The target was the ferric uptake regulation protein from Pseudomonadota.

Target sequence: MKTRDDMKRPDEKLTRNQALVFDCLSGSEAPISAYTILDRLRDQGFKAPLQVYRALEKLTEAGLVHRLESLNAYVACAHPHQDCSHHGMTAFAICEGCGAVIEFHAHDIEEALGRLARSKGFRPGAMTVEMRGLCAACASGEA

Starting binder sequence: DELSDDEFVQVRLRIKGANGTVLDIFIEANDEEALEPFVEEIIAALLELFPDAEIIEVEIELKRRN

The predicted pose of the binder on its target:
Amino acid sequence: MKTRDDMKRPDEKLTRNQALVFDCLSGSEAPISAYTILDRLRDQGFKAPLQVYRALEKLTEAGLVHRLESLNAYVACAHPHQDCSHHGMTAFAICEGCGAVIEFHAHDIEEALGRLARSKGFRPGAMTVEMRGLCAACASGEA
Amino acid sequence: DELSDDEFVQVRLRIKGANGTVLDIFIEANDEEALEPFVEEIIAALLELFPDAEIIEVEIELKRRN
Repeated sequence: MKTRDDMKRPDEKLTRNQALVFDCLSGSEAPISAYTILDRLRDQGFKAPLQVYRALEKLTEAGLVHRLESLNAYVACAHPHQDCSHHGMTAFAICEGCGAVIEFHAHDIEEALGRLARSKGFRPGAMTVEMRGLCAACASGEA
Repeated sequence: DELSDDEFVQVRLRIKGANGTVLDIFIEANDEEALEPFVEEIIAALLELFPDAEIIEVEIELKRRN
């Protein structure tokens, strides 16, 4: 039984496979697909995509990894410590130039969508916002 | 009418702004009947905030958590 604050530390409770997948994601600045993870971990005993998906499922449940739906790819969570009080919506900005992903909490959007949902008597589950564009570095190229 | 504990509906709203920025909003729901009016209101609100945006796609999919 884990006790305090639902805080989870990446390296203390992971299986070997989960740790390898997490390290692969943590070492990447761009989102990577399950198949890319499999290819990179082939020499570590990973032979089938299911091994990667099982690890990703557990890492996602633990809040250590996020799936990017629009890209069908994964990133390590940018905030492994528990300092965020908003768990209903996660937002990502994805640079199409370099692949960098910025995880952030879009409080104004979350509040607006929450108000709309309540006004219609609708109770949503998870909501995720994914924005694709150019980071400041890529946008300041030859514009 | 109500989905089982391992089922949910996901909506993807894809909006493209004039500058080429793409915004995807993913909404999970356990109540499909209320979802469509909510999605219509989200689209209206987004077009008010981003009047030059285009709604590129509205996709609804039944999914399982496993």

All structures and binding effects described here were predicted by computation, and none was measured.

## Mutant 1

Phe26Glu, Leu35Asn and Phe38Tyr, made in the starting binder, sharply reduced predicted binding. The mutant had no reliable placement on the target. Phe26, on the binder's second strand, had rested against target Glu69, Ser70 and Glu130, where a new carboxylate would probably be repelled. On the binder's helix, Leu35 and Phe38 had covered target Phe122, a greasy surface less suited to their more polar replacements.

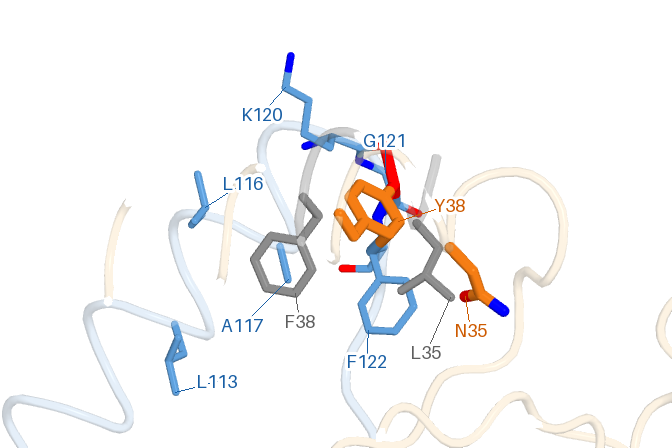
Phe38Tyr and Leu35Asn near target Leu116, Ala117 and Phe122, with old side chains in gray, new ones in orange and target residues in blue. Throughout, dashed lines are the polar contacts of just the one model drawn; the text goes by what most predictions agree on, which may be fewer bonds.

## Mutant 2

With Phe26Leu, Glu28Val and Asp31Trp, computed binding went far down. No dependable complex emerged. Leucine lacked the flat ring that had lain across target Glu69 and Glu130, while valine may have disturbed the backbone hydrogen bonds from binder position 28 to target Gly125 and Ala126. The binder's loop residue Asp31 had made no lasting contact.

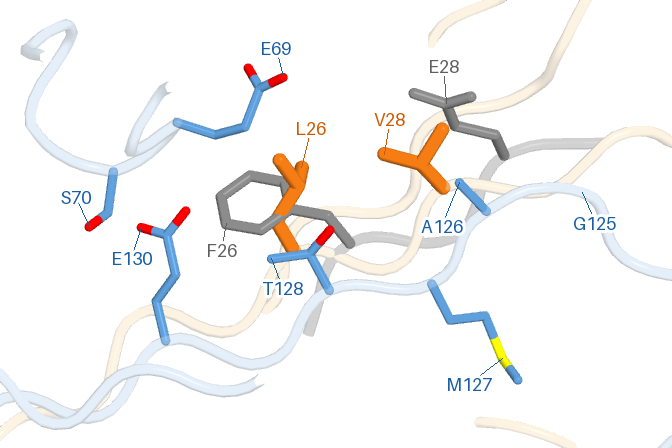
Phe26Leu and Glu28Val, laid onto the earlier design's pose, near target Glu69, Gly125, Ala126 and Glu130.

## Mutant 3

Thr21Tyr, Asp31Met and Ala34Met left predicted binding essentially unchanged. Binder position 21 gave up its packing on target Met131 and only grazed Arg132. Met31 reached target Phe122 while position 34 lost it, and binder Leu49 and Phe50 settled against target Ile109. Gains and losses may have cancelled, and the starting design remained the current lead.

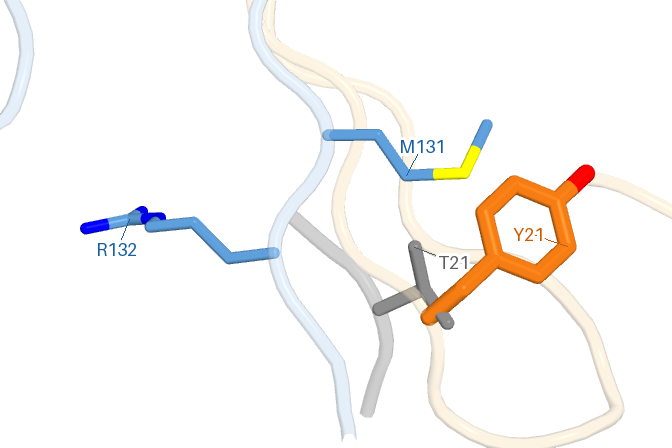
Thr21Tyr beside target Met131 and Arg132.

## Mutant 4

The modelled interaction got much weaker with Ile27Arg, Ala29Ser and Asp31Ile. The binder's position became uncertain. Its Ile27 had packed against target Met127, and its Ala29 against Phe122. Arginine was the likeliest problem, since burying a charge against a nonpolar side chain is costly, although the three changes were not separated.

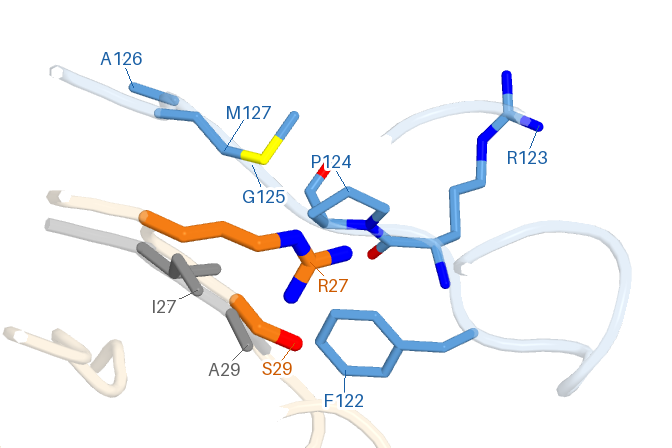
Ile27Arg and Ala29Ser, laid onto the earlier design's pose, near target Phe122 and Met127.

## Mutant 5

Leu23Gly, Asp24Asn and Phe26Leu were together predicted to be very harmful. No convincing binding arrangement remained. All three sat on the binder strand that paired with the target's strand. Glycine removed the side chain that had covered target Val129 and Met131, asparagine removed the charge that had paired with target Arg132, and position 26 again lost its ring.

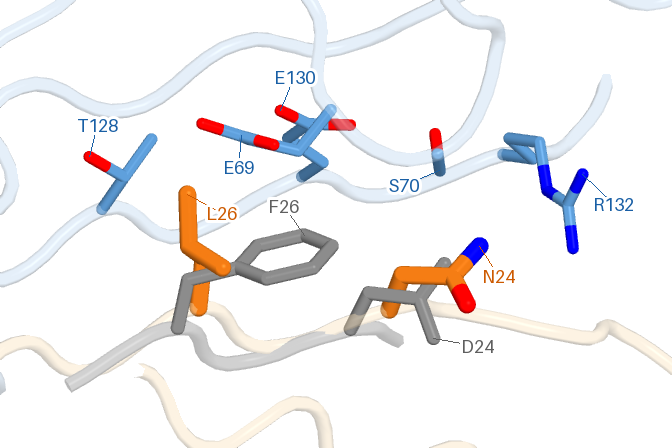
Phe26Leu and Asp24Asn, laid onto the earlier design's pose, near target Glu69, Glu130 and Arg132.

## Mutant 6

Predicted binding was reduced by Gly20Ala, Leu23Phe and Glu41Lys. The modelled placement was too uncertain to assign new contacts. Binder Glu41 had formed a salt bridge with target Lys120, so lysine would have turned attraction into repulsion. Phenylalanine may also have been too bulky against target Val129 and Met131, whereas binder Gly20 had only brushed Arg132.

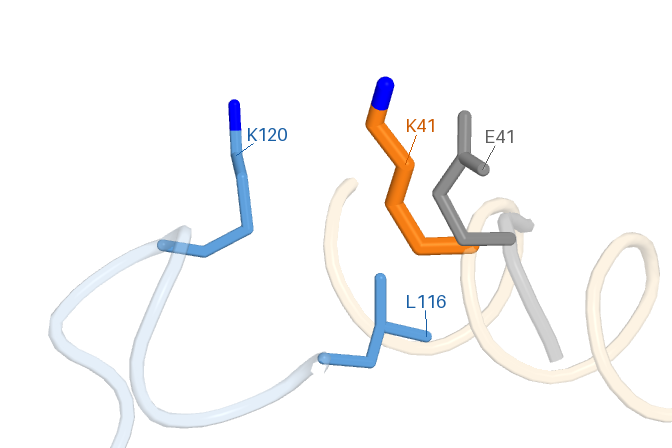
Glu41Lys beside target Leu116 and Lys120.

## Mutant 7

Phe8Tyr, Val22Ile and Leu23Ile were predicted to be harmless, but brought no gain and were not kept. Binder Ile22 retained the backbone hydrogen bond to target Arg132, though not the packing against it. Ile23 held target Met131 but lost Val129, and Tyr8 just reached target Arg67. Branched nonpolar residues suit strands, which may explain the tolerance.

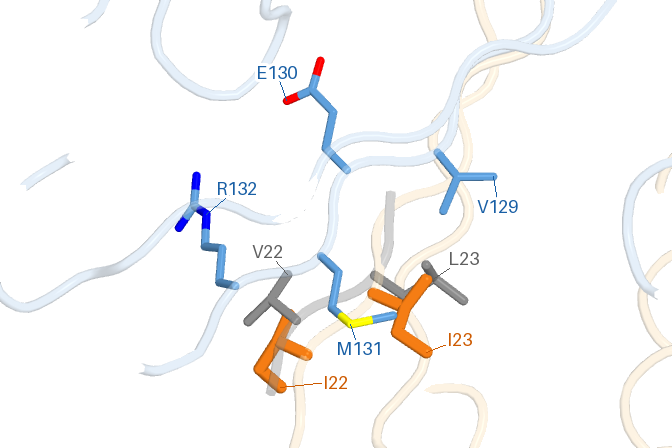
Leu23Ile and Val22Ile along target Val129, Glu130, Met131 and Arg132.

## Mutant 8

Computed binding dropped steeply with Phe26His, Ile27Trp and Glu28Leu. The binder found no well-defined position. These consecutive residues had paired with the target's strand around Gly125, Ala126 and Thr128. Tryptophan may have been too large to fit against target Met127, and histidine offered a smaller, more polar ring than phenylalanine.

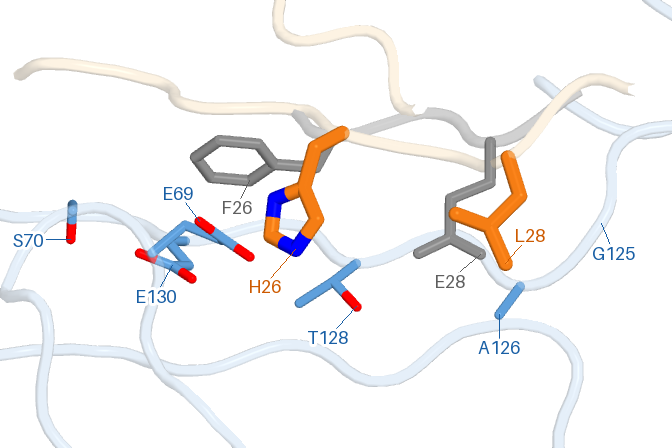
Phe26His and Glu28Leu near target Glu69, Ala126, Thr128 and Glu130.

## Mutant 9

With Ala45Val, Glu61Thr and Asn66Gln, computed binding went up, and this mutant became the current lead. On the binder's helix, Val45 lightly touched target Ala112 and Leu116, where alanine had made no steady contact. At the binder's tail, Gln66 packed on target Tyr53, replacing a glancing contact with Glu57. Binder Phe50 also met target Ile109, while position 61 stayed out of contact. The added packing plausibly helped, but no single change could be credited.

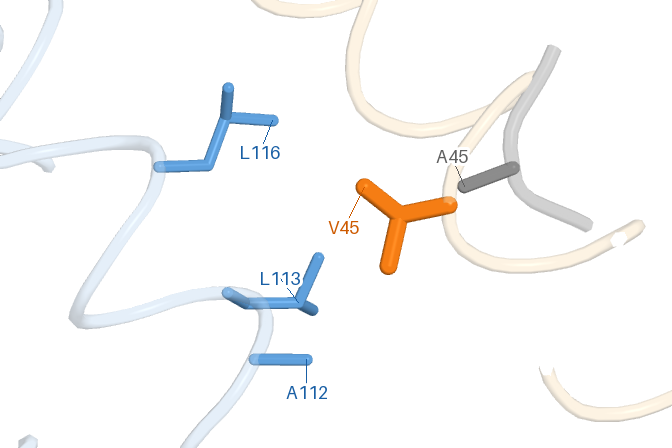
Ala45Val facing target Ala112, Leu113 and Leu116.

## Mutant 10

Ile27Ser, Leu49Ala and Lys63Ala made the modelled interaction far weaker than the current lead's. No trustworthy complex was obtained. Each change shortened a binder side chain: Ile27 had packed on target Met127, and Leu49 on target Ile109. Losing that nonpolar cover probably outweighed any relief from removing Lys63 near the similarly charged target Arg67.

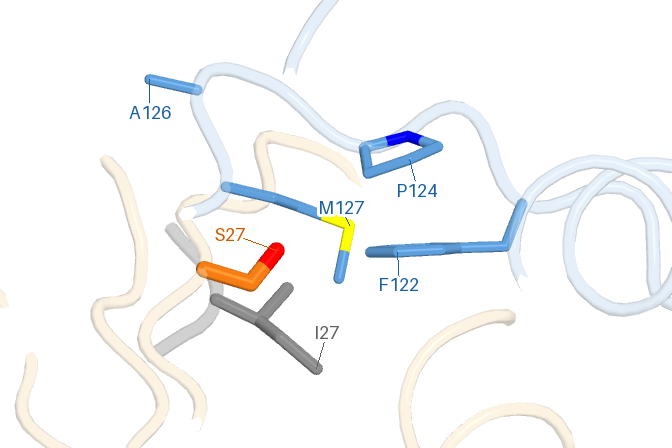
Ile27Ser near target Phe122, Pro124 and Met127.

## Mutant 11

Phe26Leu, Ala29His and Ala34Ser were expected to hurt badly. The binder's placement was again unresolved. Both alanines had sat against target Phe122, where histidine may have been crowded. This was also another large loss involving leucine at binder position 26, which suggested that a nonpolar side chain without a ring was insufficient there.

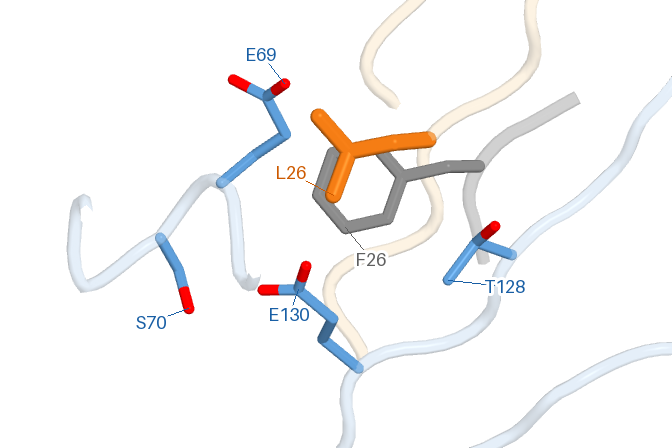
Phe26Leu near target Glu69, Ser70, Thr128 and Glu130.

## Mutant 12

Predicted binding was improved by Thr21Val and Glu28Asp, and both passed into the current lead. Binder Val21 kept the packing on target Met131, with a methyl group replacing threonine's hydroxyl, a reasonable match for methionine. Asp28 preserved the backbone hydrogen bonds to target Gly125 and Ala126 and shifted its packing to Gly125. In this model the shorter acid also lay farther from target Glu69, which may have eased repulsion.

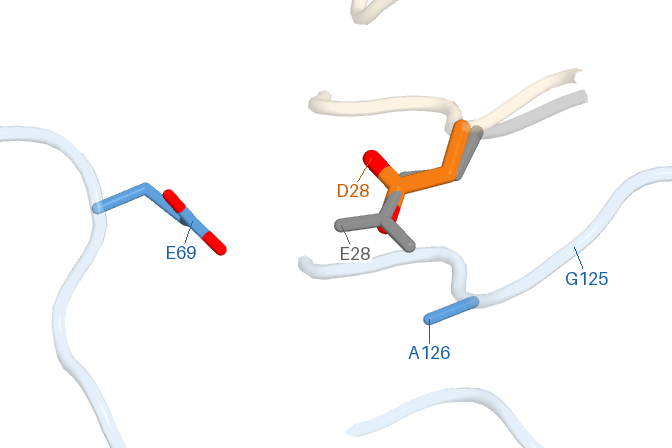
Glu28Asp near target Glu69, Gly125 and Ala126.

## Mutant 13

Computed binding went down with Asp24Asn, Ala34Gly and Ile42Val. Binder Asn24 retained its backbone hydrogen bond to target Glu130 but lost the salt bridge to Arg132. Gly34 made only faint contact with target Phe122, and binder Val45 lost target Ala112. These losses apparently outweighed new packing of Val42 on target Leu116 and of binder Phe38 on target Met127.

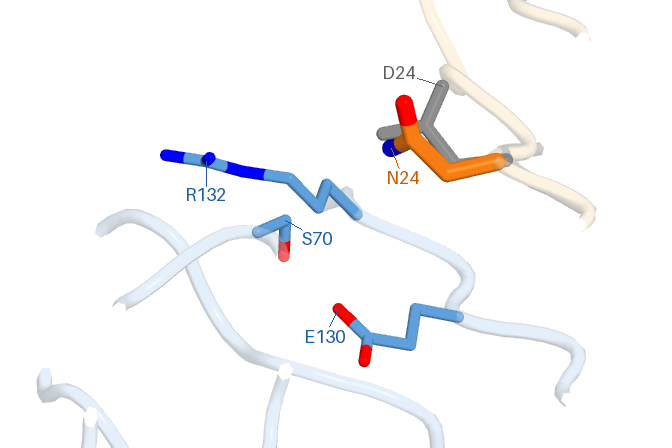
Asp24Asn beside target Glu130 and Arg132.

## Mutant 14

The modelled interaction got stronger with Val22Ile, Phe26Tyr and Glu41Asp, making this mutant the current lead. Binder Tyr26 kept a ring against target Glu69, Thr128 and Glu130 and added a hydrogen bond to the backbone of Ser70. Asp41 preserved the salt bridge to target Lys120, and Ile22 the backbone bond to Arg132. Tyrosine's hydroxyl suited this polar patch and offered the most evident explanation, though it was not tested alone.

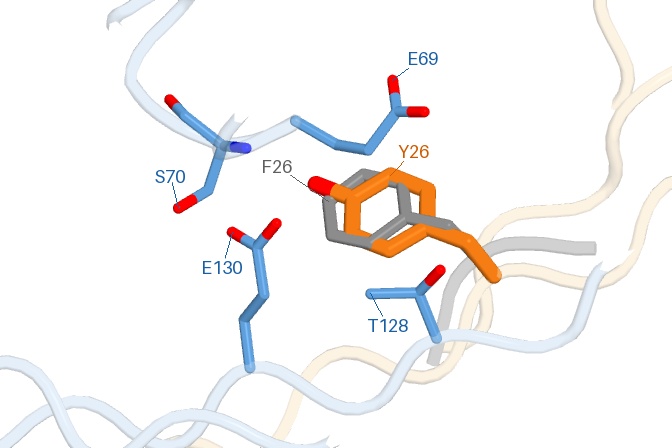
Phe26Tyr among target Glu69, Ser70, Thr128 and Glu130.

## Mutant 15

Gln10Lys and Tyr26His were predicted to be strongly harmful. The mutant had no credible docked position. Binder Gln10 had hydrogen-bonded to target Glu69, and although lysine might seem a good partner for that acid, the pair of changes fared poorly. As in mutant 8, histidine may have been too small to replace a six-membered ring at position 26.

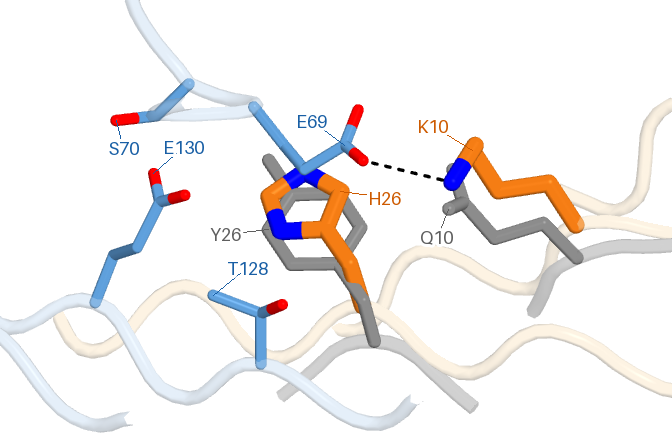
Tyr26His and Gln10Lys near target Glu69, Ser70 and Glu130.

## Mutant 16

Ala29Ser, Ala34Gly and Ile42Val were expected to help, and all three joined the current lead. Binder Ser29 and Gly34 only skimmed target Phe122, while binder Asp31 now packed against it. Val42 kept target Leu113 and Leu116, but binder Val45 and Leu49 lost Ala112. These contacts did not clearly explain the gain. The result did cast suspicion on Asp24Asn in mutant 13 and Ile27Arg in mutant 4, since changes that had accompanied them were tolerated here.

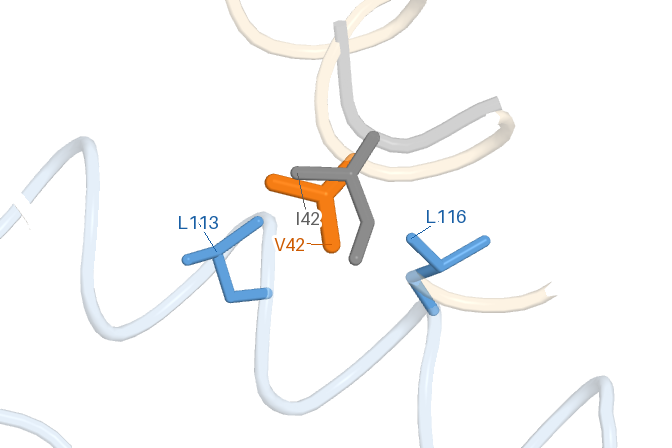
Ile42Val against target Leu113 and Leu116.

## Mutant 17

Predicted binding was greatly reduced by Glu2Pro, Asp24Asn and Lys63Arg. Binder Arg63 lost lysine's salt bridge to target Glu69 yet stayed near the positive Arg67, probably a poor exchange. Binder Asp31 left target Phe122, although Val45 gained target Leu113. Asn24 kept its backbone bond to target Glu130, and position 2 made no steady contact before or after.

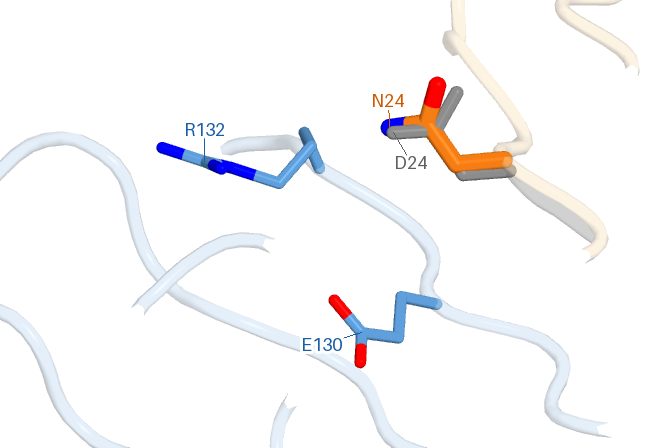
Asp24Asn next to target Glu130 and Arg132.

## Mutant 18

With Asp24Asn and Leu62Pro, the modelled interaction got weaker. The contacts did not account for this: binder position 24 kept its backbone bond to target Glu130, and position 62 stayed away from the target. Proline lacks a backbone NH and may have disrupted the binder's third strand. Losing the negative charge near target Arg132 may also have mattered, although the current lead showed no salt bridge there.

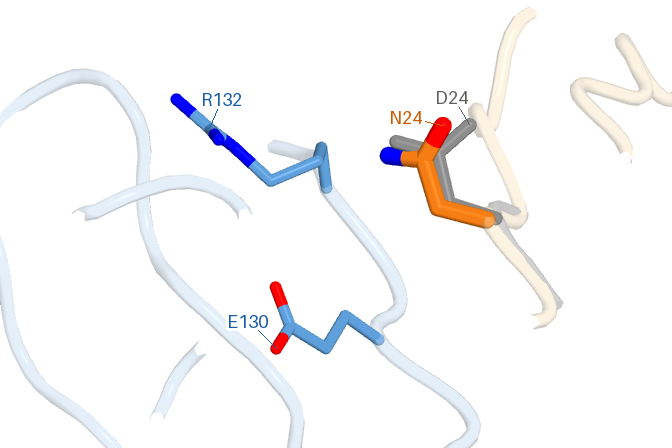
Asp24Asn near target Glu130 and Arg132.

## Mutant 19

Phe8Tyr, Leu23Met and Asp24Asn lowered computed binding, and the current lead was retained. Binder Met23 kept target Val129 and Met131 and reached Ile109, Val45 gained target Leu113, and Tyr8 brushed target Arg67. Asn24 still bonded to the backbone of target Glu130. The extra contacts thus gave no reason for the decline, but every mutant carrying Asp24Asn had lost predicted binding, which implicated that change without isolating it.

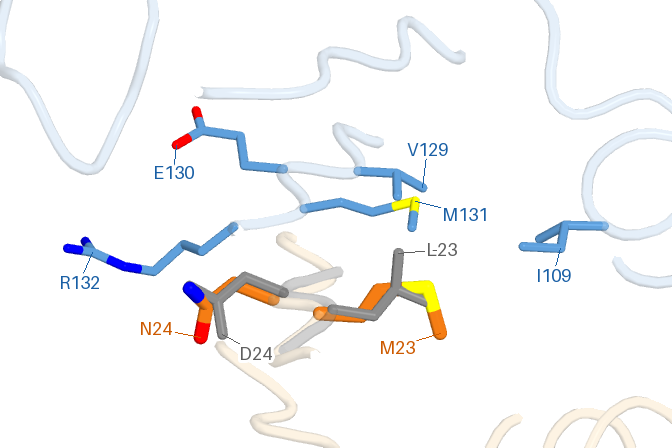
Leu23Met and Asp24Asn near target Ile109, Val129, Met131 and Arg132.

## The final design

Mutant 16 was the best design overall, with predicted binding far better than the starting binder's and a confidently modelled interface. It combined the changes from mutants 9, 12, 14 and 16.

Final binder sequence: DELSDDEFVQVRLRIKGANGVILDIYIDSNDEEGLEPFVEDVIAVLLELFPDAEIIEVEITLKRRQ

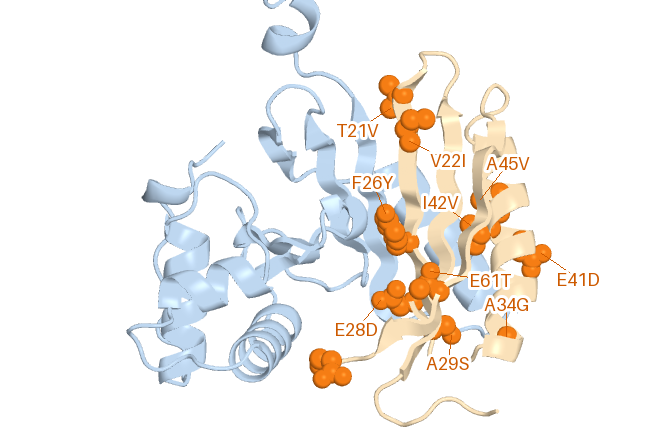
The whole final complex, with the target in pale blue, the binder in pale orange and side chains that differ from the start as orange spheres.

## What the predictions favored

The predictions favored a binder strand, residues 21 to 28, paired through backbone hydrogen bonds with the target strand from Gly125 to Arg132. Its nonpolar side called for moderately sized hydrophobic residues: valine at 21 against target Met131, leucine or isoleucine at 23 near Val129 and Met131, and isoleucine at 27 against Met127. Its other side favored aspartate at 24 and tyrosine or phenylalanine at 26, over target Glu69, Thr128 and Glu130. The tyrosine's hydrogen bond to target Ser70 was absent from the final model, so the ring appeared to be the steadier feature. Position 28 did best with aspartate, though it again lay near target Glu69 in that model.

The binder's helix supplied the other main surface. Leu35 and Phe38 covered target Phe122, while Val42, Val45 and Leu49, with the adjoining Phe50, lined target Ile109, Leu113 and Leu116. An acid at binder position 41 paired with target Lys120. Around the edge, binder Gln10 and Lys63 engaged target Glu69, and Gln66 rested on target Tyr53.

Because changes always came in groups, each preference remained an inference. The predictions argued against leucine, histidine or glutamate at binder position 26; charged, small polar or very bulky residues at 27; glycine or phenylalanine at 23; asparagine at 24; valine or leucine at 28; a positive charge at 41; and replacing Lys63. They favored modest changes that preserved the strand pairing and its nonpolar packing.